Side-chain changes in a minibinder against a Fictibacillus DUF2642 protein

An isoleucine, set between a proline and a tyrosine in a target loop, lay where the first and fourth helices of a 92-residue minibinder met the DUF2642 domain-containing protein from Fictibacillus. All structures and effects described here came from computation, and none from experiment.

Target sequence: MFQMKHLLKKHIILKMTGGKVLEGILADVGNDILVLLSSDQYYYIPLLHIHKIRVNSSKSEAFSTSGPLISSAEKEKAISYRSILTQAKGLLTQIHVSGKQDLRGYITHVMSDYFVFYSPIYKTIYIPLFHLKWLTLCNEDNIPLTLEEAAAPAPLSRSWEEQLKKFEGRLVVFDLGTDSDKVGMLKKIDGSAVELVTTKGETLYHKLNHLKSVYVP

Starting binder sequence: GREISREEARRYAEFLQALVEFLQAYGLDPRRYSSSPPEVDERPLRRFERAARELAEALGSPDAEEIARRLRRLLRRPGRDTLEEARRAILR

That isoleucine was target I121, in the loop running from P120 to K123. Binder helix 1 also reached across target strand residues L171, V173 and Y215, while the binder's N-terminal end lay against target P217. Each candidate was made from and compared with the parent, meaning the best design up to that point.

1. R6Y and L16F were made together in binder helix 1. R6 had rested on target L171, G184, V197 and T199 and hydrogen-bonded to the T198 backbone, while L16 had touched target I121, Y122 and Y215. The candidate was predicted to bind less avidly than the parent and was dropped. It could not be placed reliably on the target. Either aromatic ring may have fitted poorly, but their effects could not be separated.

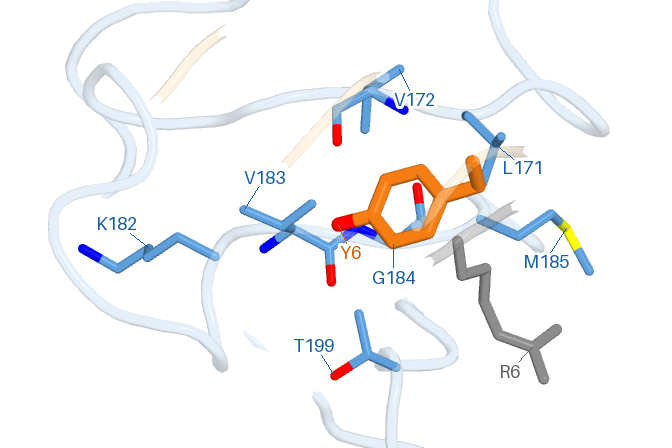
R6Y laid onto the parent's pose, with the old side chain gray, the new one orange, and target residues including L171, G184 and T199 blue. In every panel, a dashed line is a polar contact in that particular model; the discussion ignores those that don't recur across predictions.

2. V20A shortened a helix 1 residue that had contacted target Q101, I121 and Y122. For predicted binding, the change was beneficial, and this candidate became the parent. A20 still lay against target I121 and Y122. A lone methyl group probably suited this close approach better than branched valine, and alanine is also the better helix former.

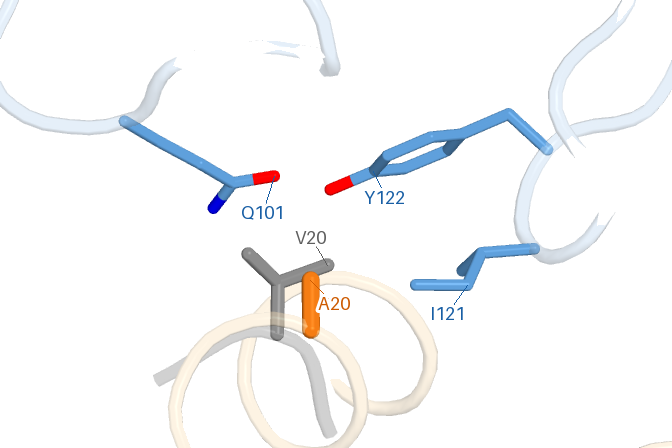
V20A beside target Q101, I121 and Y122.

3. L83Q put an amide in helix 4, where leucine had covered target P120 and I121. Note: the change was expected to weaken the complex greatly, so L83 stayed. No dependable bound arrangement emerged. The likely cost was that of setting a polar group against two nonpolar side chains that could offer it no hydrogen bonds.

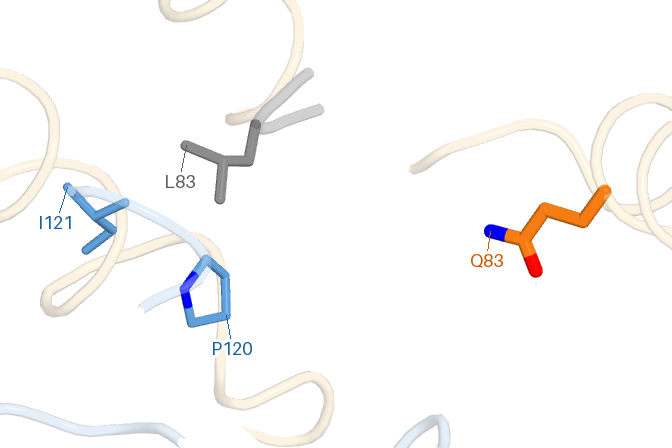
L83Q laid onto the parent's pose, with target P120 and I121.

4. R87N replaced a helix 4 arginine that had hydrogen-bonded to the backbone of target P120 and I121 and leaned on target K123, despite their shared positive charge. Binding was modelled for this change, which hurt it badly, and the parent stood. The candidate's position on the target was uncertain. Asparagine can donate hydrogen bonds, but it was probably too short to reach the same backbone.

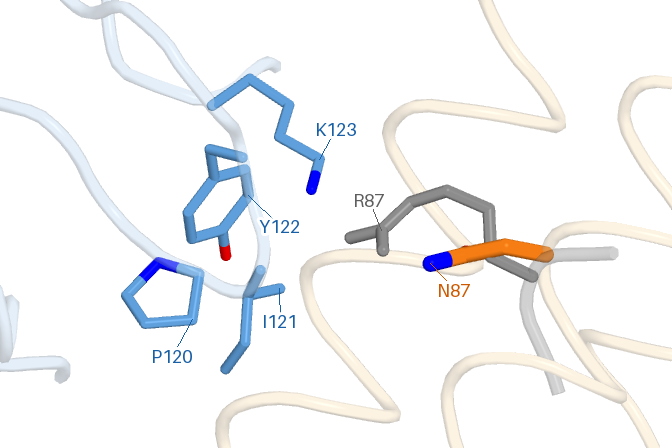
R87N laid onto the parent's pose, with target P120, I121, Y122 and K123.

5. R87M exchanged the same arginine, with its bonds to the target loop backbone, for a long, uncharged side chain. This binder was predicted to bind far less avidly than the parent, and R87 was retained. Again no trustworthy pose was obtained. Methionine offered reach and removed the like charge near target K123, but could not donate hydrogen bonds. Together with asparagine, it suggested that the position needed both length and donor groups.

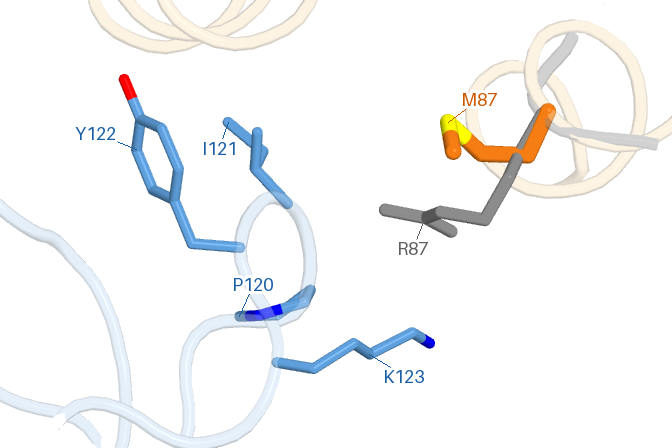
R87M overlaid on the parent's pose, next to target P120 through K123.

6. I4F altered the binder's N-terminal loop, where isoleucine had touched target P217. The change was beneficial for computed binding and was carried forward with V20A. F4 met the same proline. Aromatic faces stack well on proline rings, which may have improved an existing contact.

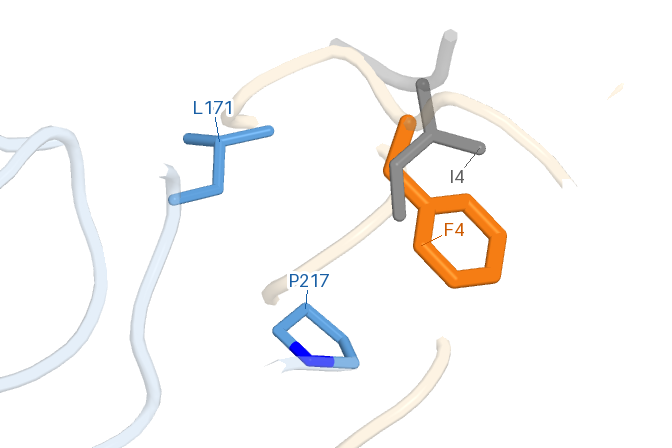
I4F with target L171 and P217.

7. F4L and Q24V were combined. Binder F4 had lain on target P217, and Q24 in helix 1 had only grazed target K100, Q101 and D102. Note: the pair was expected to weaken the complex severely, and neither change was kept. The model gave no reliable placement from which to read contacts. Losing the ring at position 4, putting a branched nonpolar residue in a helix beside a polar target loop, or both could have been responsible.

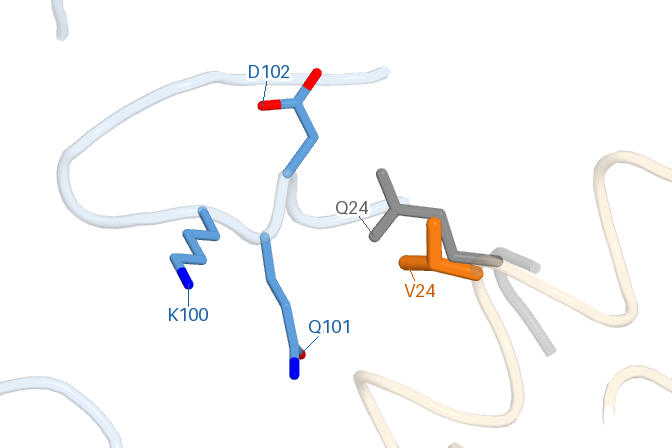
Q24V laid onto the parent's pose, with target K100, Q101 and D102.

8. R6L in helix 1 was paired with P30M in the following loop. R6 had contacted target L171, V197 and T199 and bonded to the T198 backbone, whereas P30 had just brushed target P120. Binding was computed for the pair, which helped it, and both changes entered the parent. L6 nestled against target L171, V183, G184, T198 and T199, and binder A9 gained contact with target P217. M30 found no consistent partner. Leucine plausibly suited that largely nonpolar patch, though removing proline might also have let the binder loop settle differently.

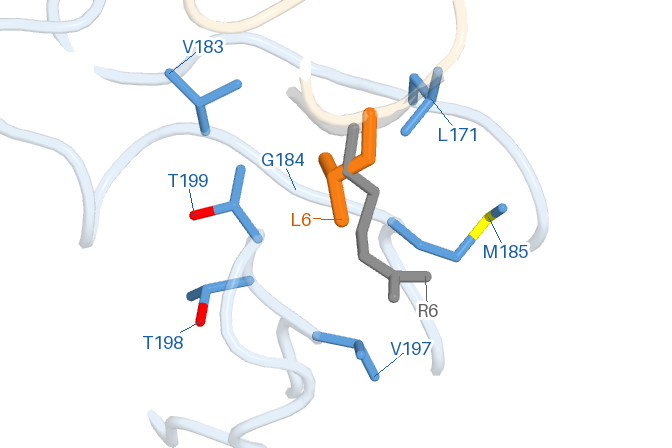
R6L among target L171, V183, G184, T198 and T199.

9. L23F enlarged a helix 1 residue that had sat against target I121. The resulting binder was predicted to bind more avidly than the parent and took its place. F23 made only glancing contact with target I121, so its own contacts did not explain the gain. Binder M30, however, now rested on target R104, suggesting that the ring acted indirectly by repositioning the nearby binder loop.

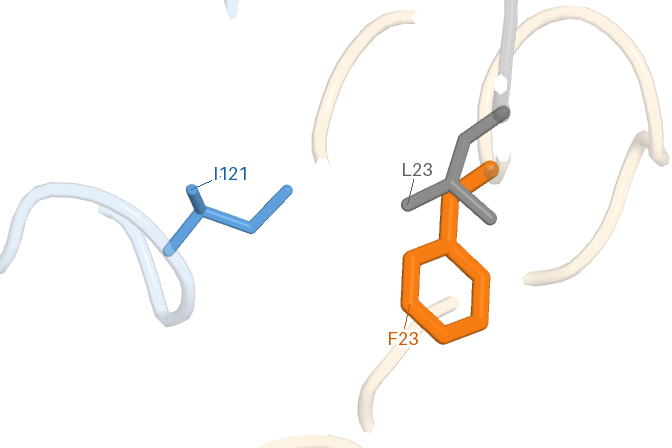
L23F with target I121.

10. F4Y and Q17E came together. Binder F4 had rested on target P217, and Q17 in helix 1 had hydrogen-bonded to the backbone of target L176 and G177. For predicted binding, the pair was harmful, and it was set aside. Y4 kept the proline contact, but E17 lost the backbone bonds and only skimmed its surroundings. Binder R32 picked up contacts with target D141 and I143. Glutamate's inability to donate to backbone carbonyls was a plausible cause, although the tyrosine hydroxyl could have contributed.

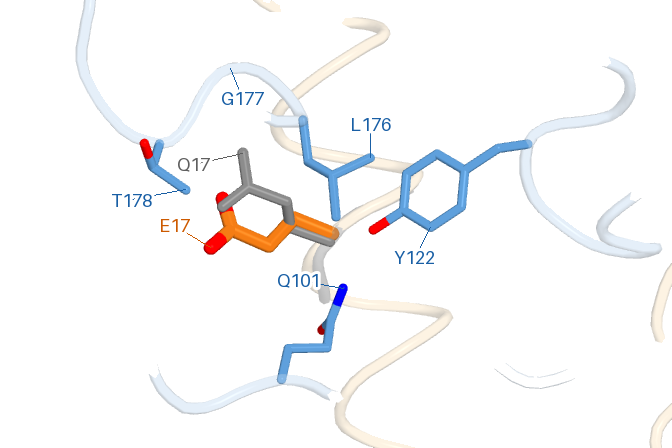
Q17E with target Q101, Y122, L176, G177 and T178.

11. E84D and R87G trimmed helix 4. E84 had formed a salt bridge with target K123, and R87 had bonded to the backbone of target P120 and I121. Note: these changes were expected to leave the complex far weaker, so the parent remained. Neither D84 nor G87 held a lasting contact with the target. The loss agreed with the earlier replacements of R87, but the broken salt bridge and glycine's tendency to loosen helices may have added to it.

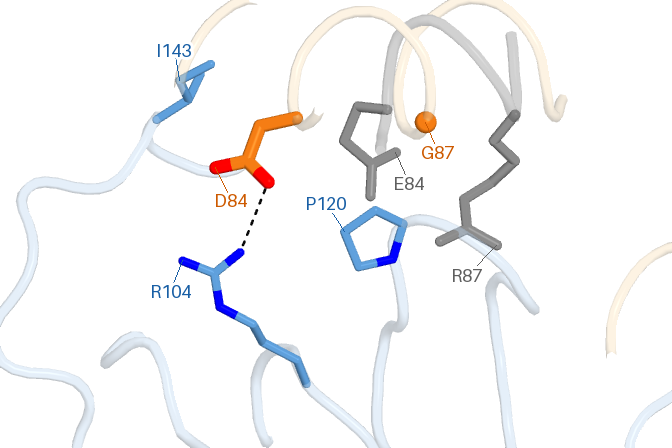
R87G and E84D, with the parent laid onto the new pose, near target R104, P120 and I143.

12. D29F removed a negative charge from the binder loop, where aspartate had sat near the likewise negative target E140. Binding was modelled for the change, which neither helped nor hurt it appreciably, and D29 stayed. F29 lay against target R104, P120 and I121, while binder M30 traded target I121 for L92. The neighbouring side chains may have competed for the same surface, leaving little net gain.

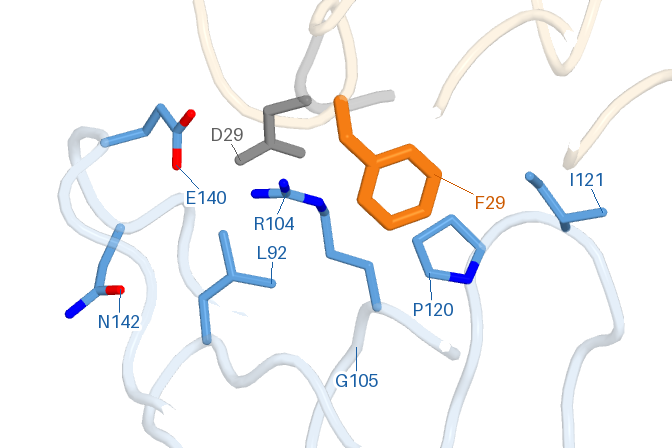
D29F with target residues including L92, R104, P120, I121 and E140.

13. Y12I replaced a helix 1 tyrosine that had scarcely reached target P217. The candidate was predicted to bind far less avidly than the parent and was discarded. I12 did settle against target P217, but binder R87 lost its hydrogen bond to the target P120 backbone. The tyrosine may have supported the arrangement of the binder's helices, a role that its slight target contact would not reveal.

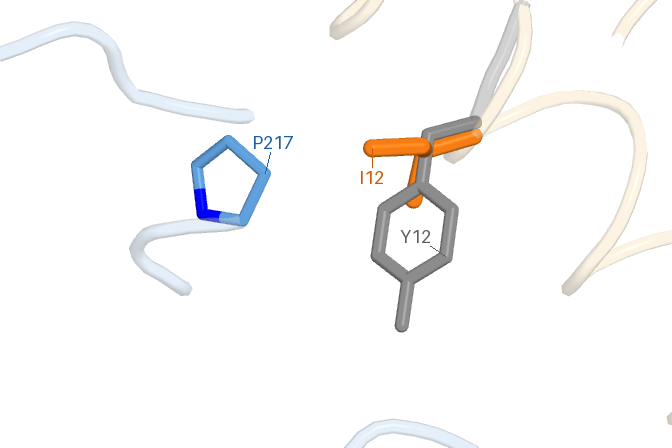
Y12I with target P217.

14. F4K placed a charged, flexible side chain where the binder's ring had covered target P217. For computed binding, this was harmful, and F4 was kept. K4 still touched the proline. Farther away, binder M30 left target R104, and binder D29 no longer lay near target E140. As with isoleucine, touching the proline seemed to be worth less than presenting an aromatic face to it.

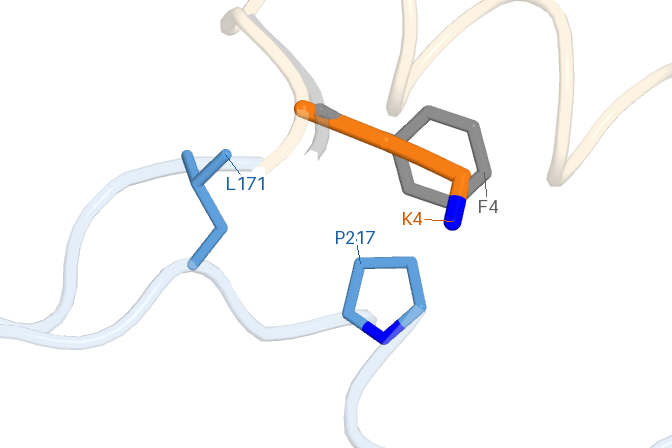
F4K with target L171 and P217.

15. Q17I and F23V introduced branched residues into helix 1. Q17 had bonded to the backbone of target L176 and G177, and F23 had lightly touched target I121. Note: the pair was expected to weaken the complex greatly and was not adopted. I17 lay on target G177 and T178 without those bonds, and V23 had no stable target contact. Binder A20 and M30 both lost target I121, and binder L83 lost target P120. The hold on the central loop appeared to have slackened, though neither change could be blamed alone.

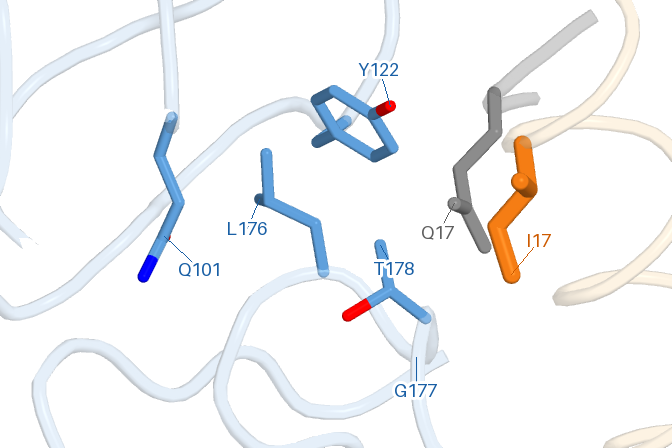
Q17I with target Q101, Y122, L176, G177 and T178.

The best design overall was candidate 9, which carried I4F, R6L, V20A, L23F and P30M. It was predicted to bind far better than the starting design, and its interface was modelled with confidence.

Final binder sequence: GREFSLEEARRYAEFLQALAEFFQAYGLDMRRYSSSPPEVDERPLRRFERAARELAEALGSPDAEEIARRLRRLLRRPGRDTLEEARRAILR

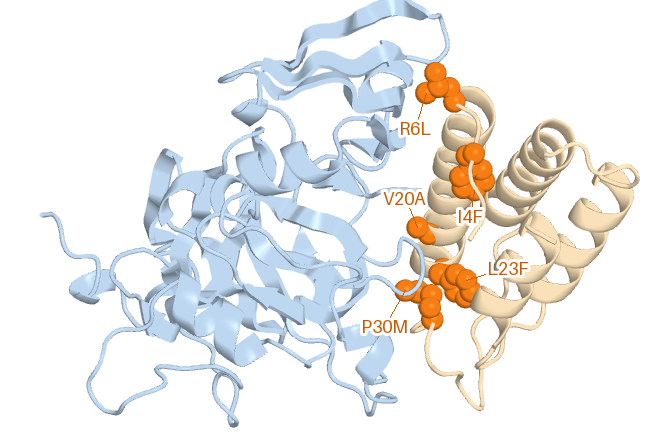
The whole final complex, with the target pale blue, the binder pale orange and the side chains that differ from the start as orange spheres.

The predictions favored a binder that enclosed the target's P120 to K123 loop with nonpolar side chains while hydrogen-bonding to its backbone. On the binder, this meant leucines at 16 and 83, a small alanine at 20, and a long hydrogen-bond donor, arginine, at 87, with E84 pairing with target K123. Elsewhere they favored phenylalanine at binder position 4 against target P217. Binder L6 on the patch around target L171, binder Q17 at the backbone of target L176 and G177, and binder M30 on target R104 and I121 also belonged to the preferred set, although each was varied only alongside another change.

Aromatic residues were preferred at binder positions 12 and 23 despite little direct contact, whereas an added ring at 29 brought no clear benefit. The predictions argued against a polar amide at 83, a short or non-donating side chain at 87, lysine at 4 and isoleucine at 12.